# Designing a nanobody against a Paenibacillus esterase-domain protein

The target is an SGNH hydrolase-type esterase domain-containing protein from Paenibacillus.

Target sequence: MSLSATISNLENGKHQHIVVYGTSLTEGGAWVSGLKEILDRRFPGQVKLTNSAKAAQWSGWGVEHLEERVIAFAPDAVFLEFAINDSYLPYQTSITKCGENLNALIDRLRAANKNCEILLMTMNPPVREHLEIRPLIEQYYQVYRDTARLRGLLLIDHYPVWRRMLDENPAEFDRLIPDGIHPSDEGSTTITLAEIVKTWL

Starting nanobody, numbered sequentially along the chain: DVQLQESGGGLVQAGGSLRLSCAASGSIDLLISMGWWRQAPGKEREFVARILILGKTKLADSVKGRFTISIDSAENTLALQMNRLKPEDTAVYYCFAQDVGLYWGQGTQVTVSS

Backbone model:
Amino acid sequence: MSLSATISNLENGKHQHIVVYGTSLTEGGAWVSGLKEILDRRFPGQVKLTNSAKAAQWSGWGVEHLEERVIAFAPDAVFLEFAINDSYLPYQTSITKCGENLNALIDRLRAANKNCEILLMTMNPPVREHLEIRPLIEQYYQVYRDTARLRGLLLIDHYPVWRRMLDENPAEFDRLIPDGIHPSDEGSTTITLAEIVKTWL
Amino acid sequence: DVQLQESGGGLVQAGGSLRLSCAASGSIDLLISMGWWRQAPGKEREFVARILILGKTKLADSVKGRFTISIDSAENTLALQMNRLKPEDTAVYYCFAQDVGLYWGQGTQVTVSS
């Protein structure tokens, strides 16, 4: 039996509208189109997926644009991932503010639809210059883990599988995330999408 | 579970061609990639080619321009077209499929004589 209300509804023949909301890791992430394809194969004609993510944006932008980019679509499920850009030092978004913005997103989504399924995601580790400008990234990902636990939300924790690869096979990590922050189409599909399928489906 | 059935291996002269096939059956609706690895005697298993769920392909540098990977979605059959074969391509070729885990075929022998 699925722990996801969205997946259970799809199994019962209902139509579901999914919105993904986040950063460049989602706006340009091959995992989004791959997820749509998997869902279409399993649930033909039942799934709409809207990608409302925006490169270079953080949770403050997410709060500001939530109405028109997410709530207006009346989604049944929303994926959220802003931690990697909240951690970007020039955006001056403290760990506390990251948590406040994340909870504001959750509160407003629940107020608009109490049955909306909210999925929080950590993402891959940044490396090299991308880690240098995000020295506290792990604490920002921890906000997402803690919030999912405290709010009773589903979490897809991408960080450990990528961290293990970085530690044990750094050449493979570099091949799949060649610029040090954005997975290639291969990385986004074979690692990021696989973790979503494992956890959610 | 996913079951993989390989075919098409054999003996061929250098410069020749072979087409390997891999039929996938079972719980295949969650597959996110399929591909081929190979293992020559005394060597580690090495990547040959992969096709992703949306059709994008990756080939090892050693086979680019000579090998083509494709999938027949109606038959759920992966193919590897191998042209201009070299003795260095001699290996057991393994089909793989990926969902959250990995599934392997039993392998098919390709032997390229000089």

All structures here are computed rather than measured, as is every verdict on whether binding rises, falls or holds steady.

1. Is the I32L mutant better than the starting design, worse, or tied? It is predicted to be better and becomes the current lead. In the binder's CDR1 loop, isoleucine rests against target I38, T190, L193 and A194, and leucine keeps all but T190. The contacts alone don't explain the gain, though leucine, which branches farther from the backbone, may fit this largely hydrophobic patch more comfortably.

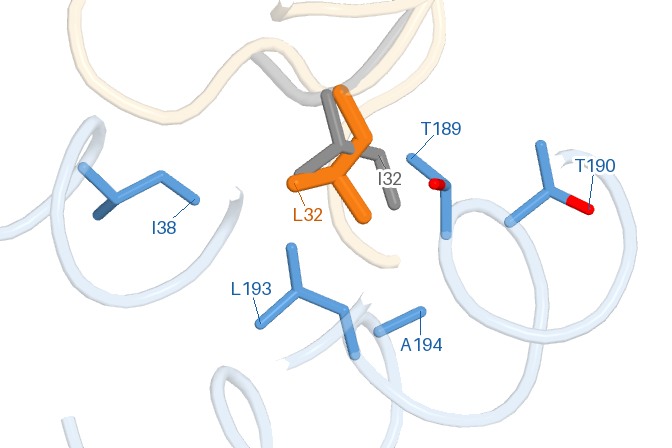
I32L beside target I38, T190, L193 and A194, with the old side chain gray, the new one orange and target residues blue. The close-ups each come from a single predicted structure, whose polar contacts are dashed; only those that persist from model to model count as bonds in the text.

2. Does predicted binding go up, go down or stay flat after L54Q? It stays about flat, so the lead stands. This CDR2 leucine touches target S33 and E37. Glutamine trades E37 for G34 and hydrogen-bonds to target T189 and the A30 backbone. Binder V100 picks up target A194, but binder R50 stops packing against target E186 and T190, so gains and losses may cancel.

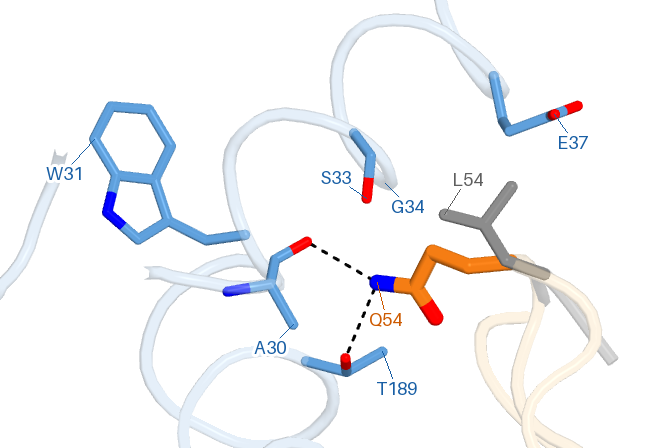
L54Q with target A30, S33, G34, E37 and T189.

3. Is D29L/R50K/V100F a better binder than the current lead? No, it is predicted to be far poorer, and it cannot be placed reliably on the target. In the lead, binder D29 grazes target I38 and R41, binder R50 forms a salt bridge with target E186, and V100 in CDR3 meets target V197 and K198. Any of the substitutions could be responsible.

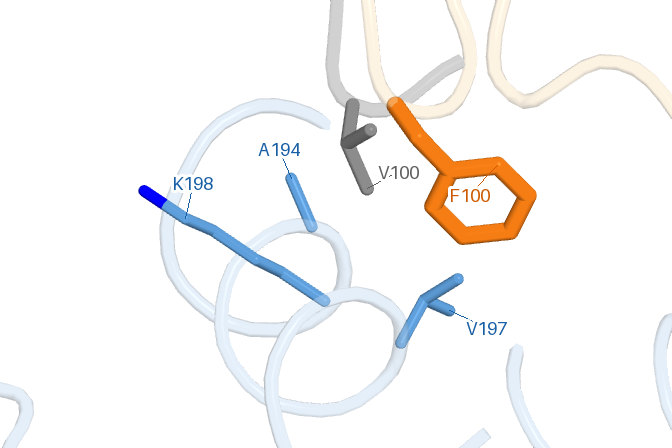
V100F overlaid on the lead's pose, near target A194, V197 and K198.

4. Would L30R/L32Q/L52R bind less well than the current lead? Yes, far less well by prediction, with no dependable binding pose. Binder L30 normally contacts target V197, L32 fills the hydrophobic patch, and binder L52 lies against target D185, E186 and T189. Making these leucines polar or charged all at once probably sacrifices too much nonpolar packing.

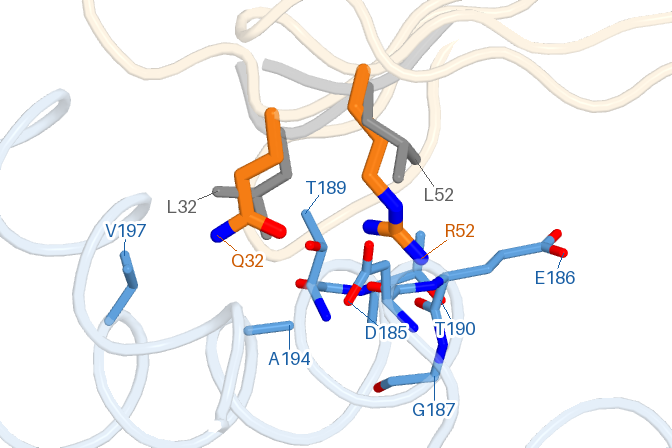
L52R and L32Q overlaid on the lead's pose, near target D185, E186, T189 and A194.

5. Is K56R a gain, a loss or a wash? It is a predicted loss. Lysine and arginine at this CDR2 position both lie against target D185 and form a salt bridge with it. The contacts don't account for the difference, but keeping the charge is evidently not enough.

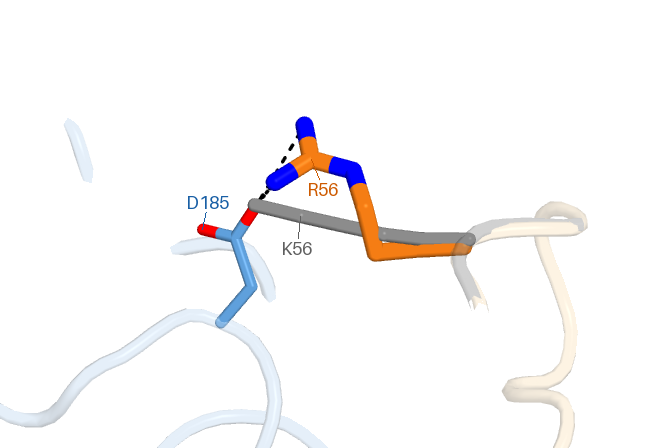
K56R beside target D185.

6. Does L54V come out better, worse or tied? It is computed to be far worse. Valine keeps target S33 but loses E37, while binder R50 and V100 lose target T190 and V197, respectively. Since glutamine is tolerated without touching E37, the likelier problem is valine's short, beta-branched shape.

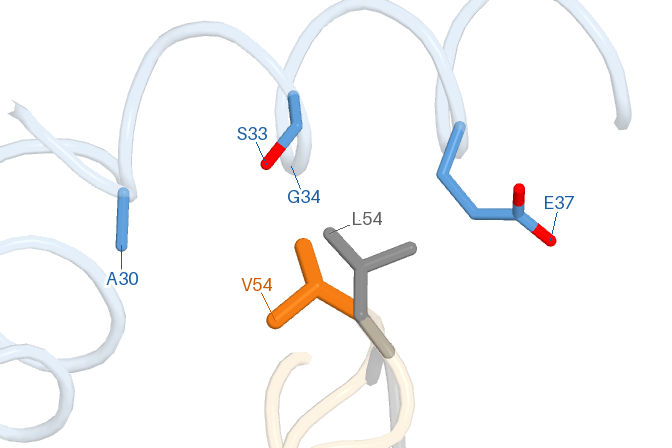
L54V with target A30, S33, G34 and E37.

7. Up, down or flat: where does binding go after I53L? The prediction is roughly flat, and isoleucine stays. Both versions of this CDR2 residue sit against target E37 and I38, with leucine exchanging target R41 for G34. This stretch of helix seems to accept either medium-sized aliphatic side chain.

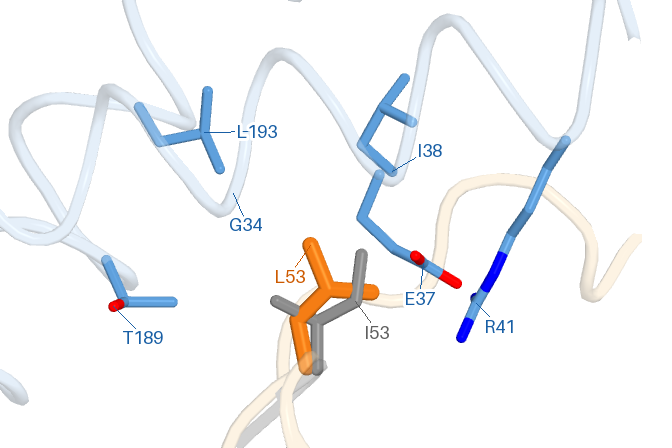
I53L with target G34, E37, I38 and R41.

8. Does L32T make a better binder than the current lead? No, the prediction is a much poorer one. Threonine holds target L193 and A194 but swaps I38 for T189. Binder Q98 also loses its hydrogen bond to the target T190 backbone, and binder R50 and V100 let go of target T190 and V197. A small polar residue here appears to unsettle the wider interface.

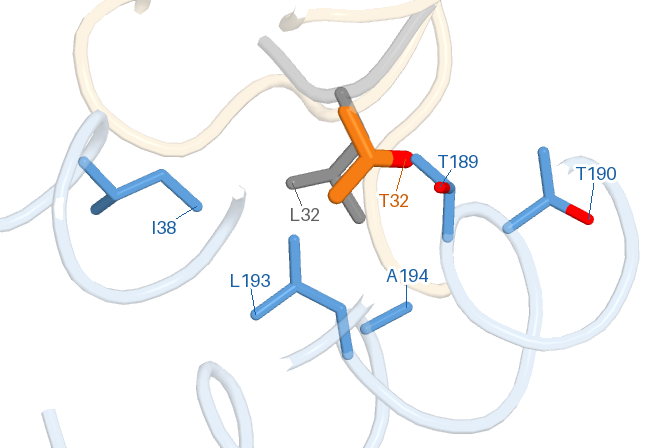
L32T with target I38, T189, L193 and A194.

9. Would D29P/L32V/K56R bind less well than the current lead? Yes, it is expected to bind far less well, and no convincing complex emerges. Proline restricts the CDR1 backbone, valine shortens the side chain facing target I38, L193 and A194, and K56R is already unfavorable alone. Their shares of the loss can't be separated.

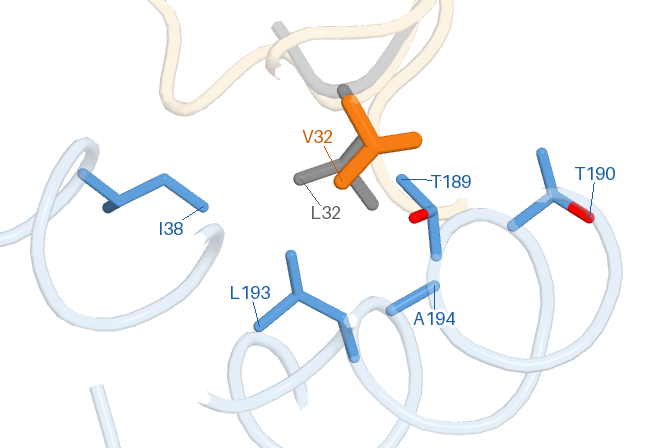
L32V with target I38, T190, L193 and A194.

10. Gain, loss or wash for I53F? It is a large predicted loss, leaving the binder without a trustworthy pose. Isoleucine nestles against target E37, I38 and R41. Given that leucine serves about as well, the rigid aromatic ring is probably too bulky for this spot.

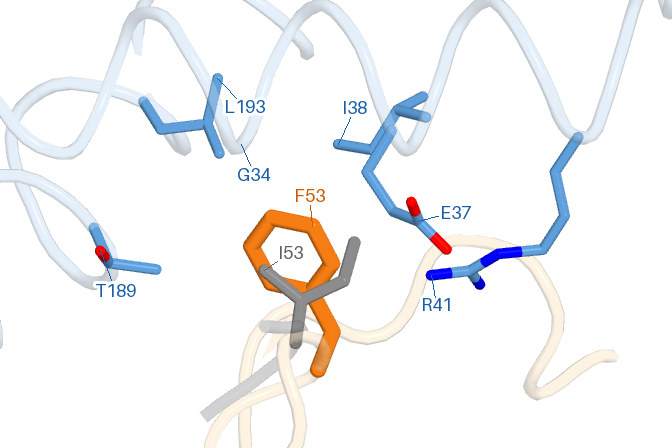
I53F with target G34, E37, I38 and R41.

11. Should K58R be called better, worse or a tie? Better, according to the prediction, and it becomes the current lead. The CDR2 lysine only brushes target E186, whereas arginine forms a salt bridge with it. That pairing seems to outweigh both the nearby positive charge of target R175 and binder R50's lost packing against E186.

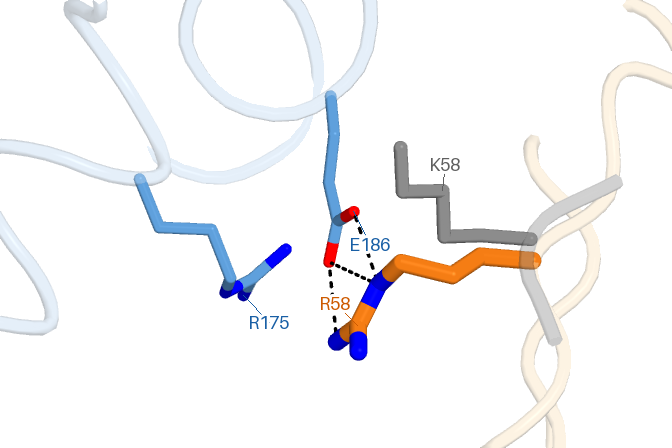
K58R with target R175 and E186.

12. Is binding up, down or flat after L32I/L52D/K56S? Modelled binding is sharply down. Binder I32 misses target I38, and S56 gives up the salt bridge to target D185. Binder D52 hydrogen-bonds to target T189 but loses leucine's packing, and its negative charge may be unwelcome beside target D185 and E186. All of these could contribute.

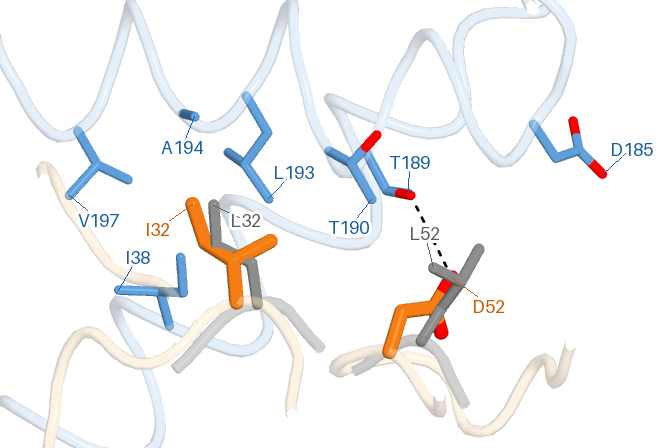
L32I and L52D with target I38, D185, T189, L193 and A194.

13. Is L30V/R50Y/K56R a better binder than the current lead? No, it is computed to be far poorer, and its placement is uncertain. Tyrosine cannot reproduce binder R50's salt bridge to target E186, and valine has less reach toward target V197. With the unfavorable K56R also present, no single cause can be assigned.

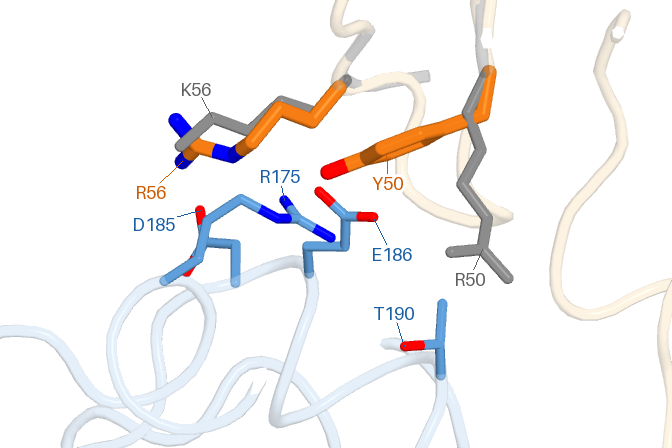
R50Y and K56R overlaid on the lead's pose, near target R175, D185, E186 and T190.

14. Would I53F/R58S/Q98R bind less well than the current lead? Yes, predicted binding is much weaker, with no reliable pose. I53F alone has a similar effect and may be sufficient. Serine also removes the charge that binder R58 offers target E186, while Q98R replaces the CDR3 glutamine bonded to the target T190 backbone.

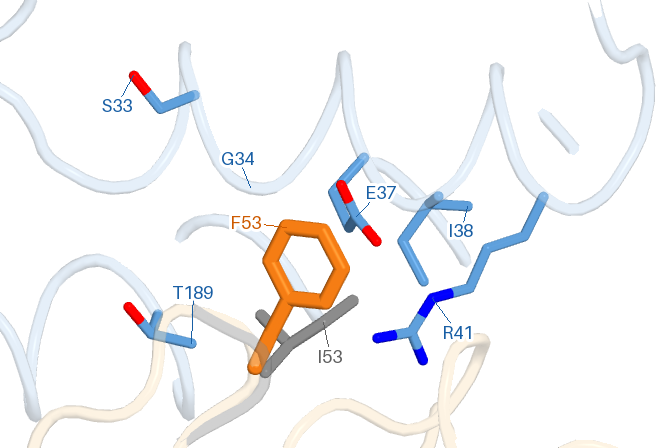
I53F overlaid on the lead's pose, near target E37, I38 and R41.

15. Does L31I/V100A/L102Y amount to a gain, a loss or a wash? It is a predicted gain and becomes the current lead. Binder I31 only skims target R41, A100 keeps target K198 but loses V197, and binder position 102 makes no lasting contact before or after. Binder L32 meanwhile trades target I38 for T189 and T190. These shifts don't clearly explain the improvement, and no substitution can be credited alone.

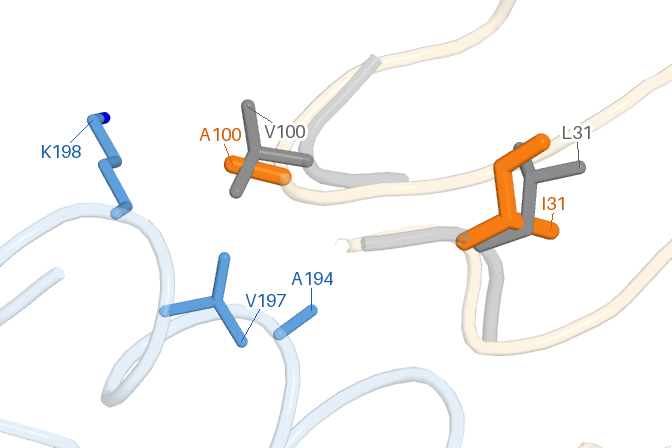
V100A and L31I, with target A194, V197 and K198.

The best design overall carries L31I/I32L/K58R/V100A/L102Y and is predicted to bind far better than the starting nanobody, with a confidently modelled interface.

Final sequence: DVQLQESGGGLVQAGGSLRLSCAASGSIDLILSMGWWRQAPGKEREFVARILILGKTRLADSVKGRFTISIDSAENTLALQMNRLKPEDTAVYYCFAQDAGYYWGQGTQVTVSS

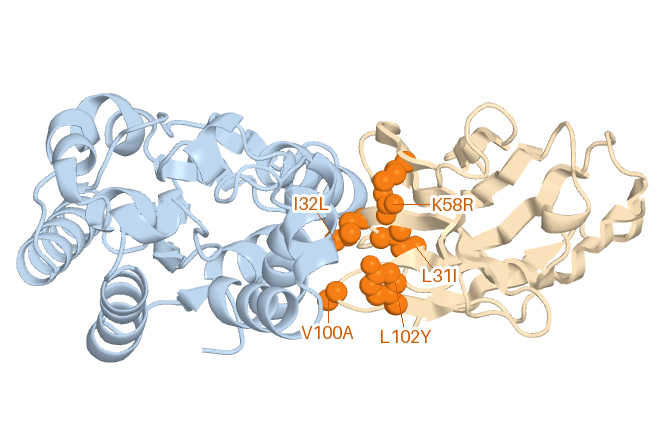
The whole final complex, with the target pale blue, the binder pale orange and side chains that differ from the start as orange spheres.

What does this target want from a binder? The predictions favor medium-sized aliphatic side chains against its helices. Leucine is the best residue tried at binder position 32, facing target L193 and A194. Binder position 53 takes isoleucine or leucine against target E37 and I38, and position 54 takes leucine or glutamine beside target S33. Binder L30 and L52 add further packing, although they are only tested alongside other substitutions.

The predictions also favor positive charges facing the target's acidic pair: lysine at binder position 56 for D185, and arginine at 58 for E186. The best design retains binder R50's salt bridge to target E186 and binder Q98's hydrogen bond to the target T190 backbone, neither changed in isolation. A small alanine suffices at binder position 100, at least together with I31 and Y102.

The binder substitutions to avoid, by these predictions, are threonine at 32, phenylalanine at 53, valine at 54 and arginine at 56, along with combinations that make the interface leucines polar or strip away the salt bridges.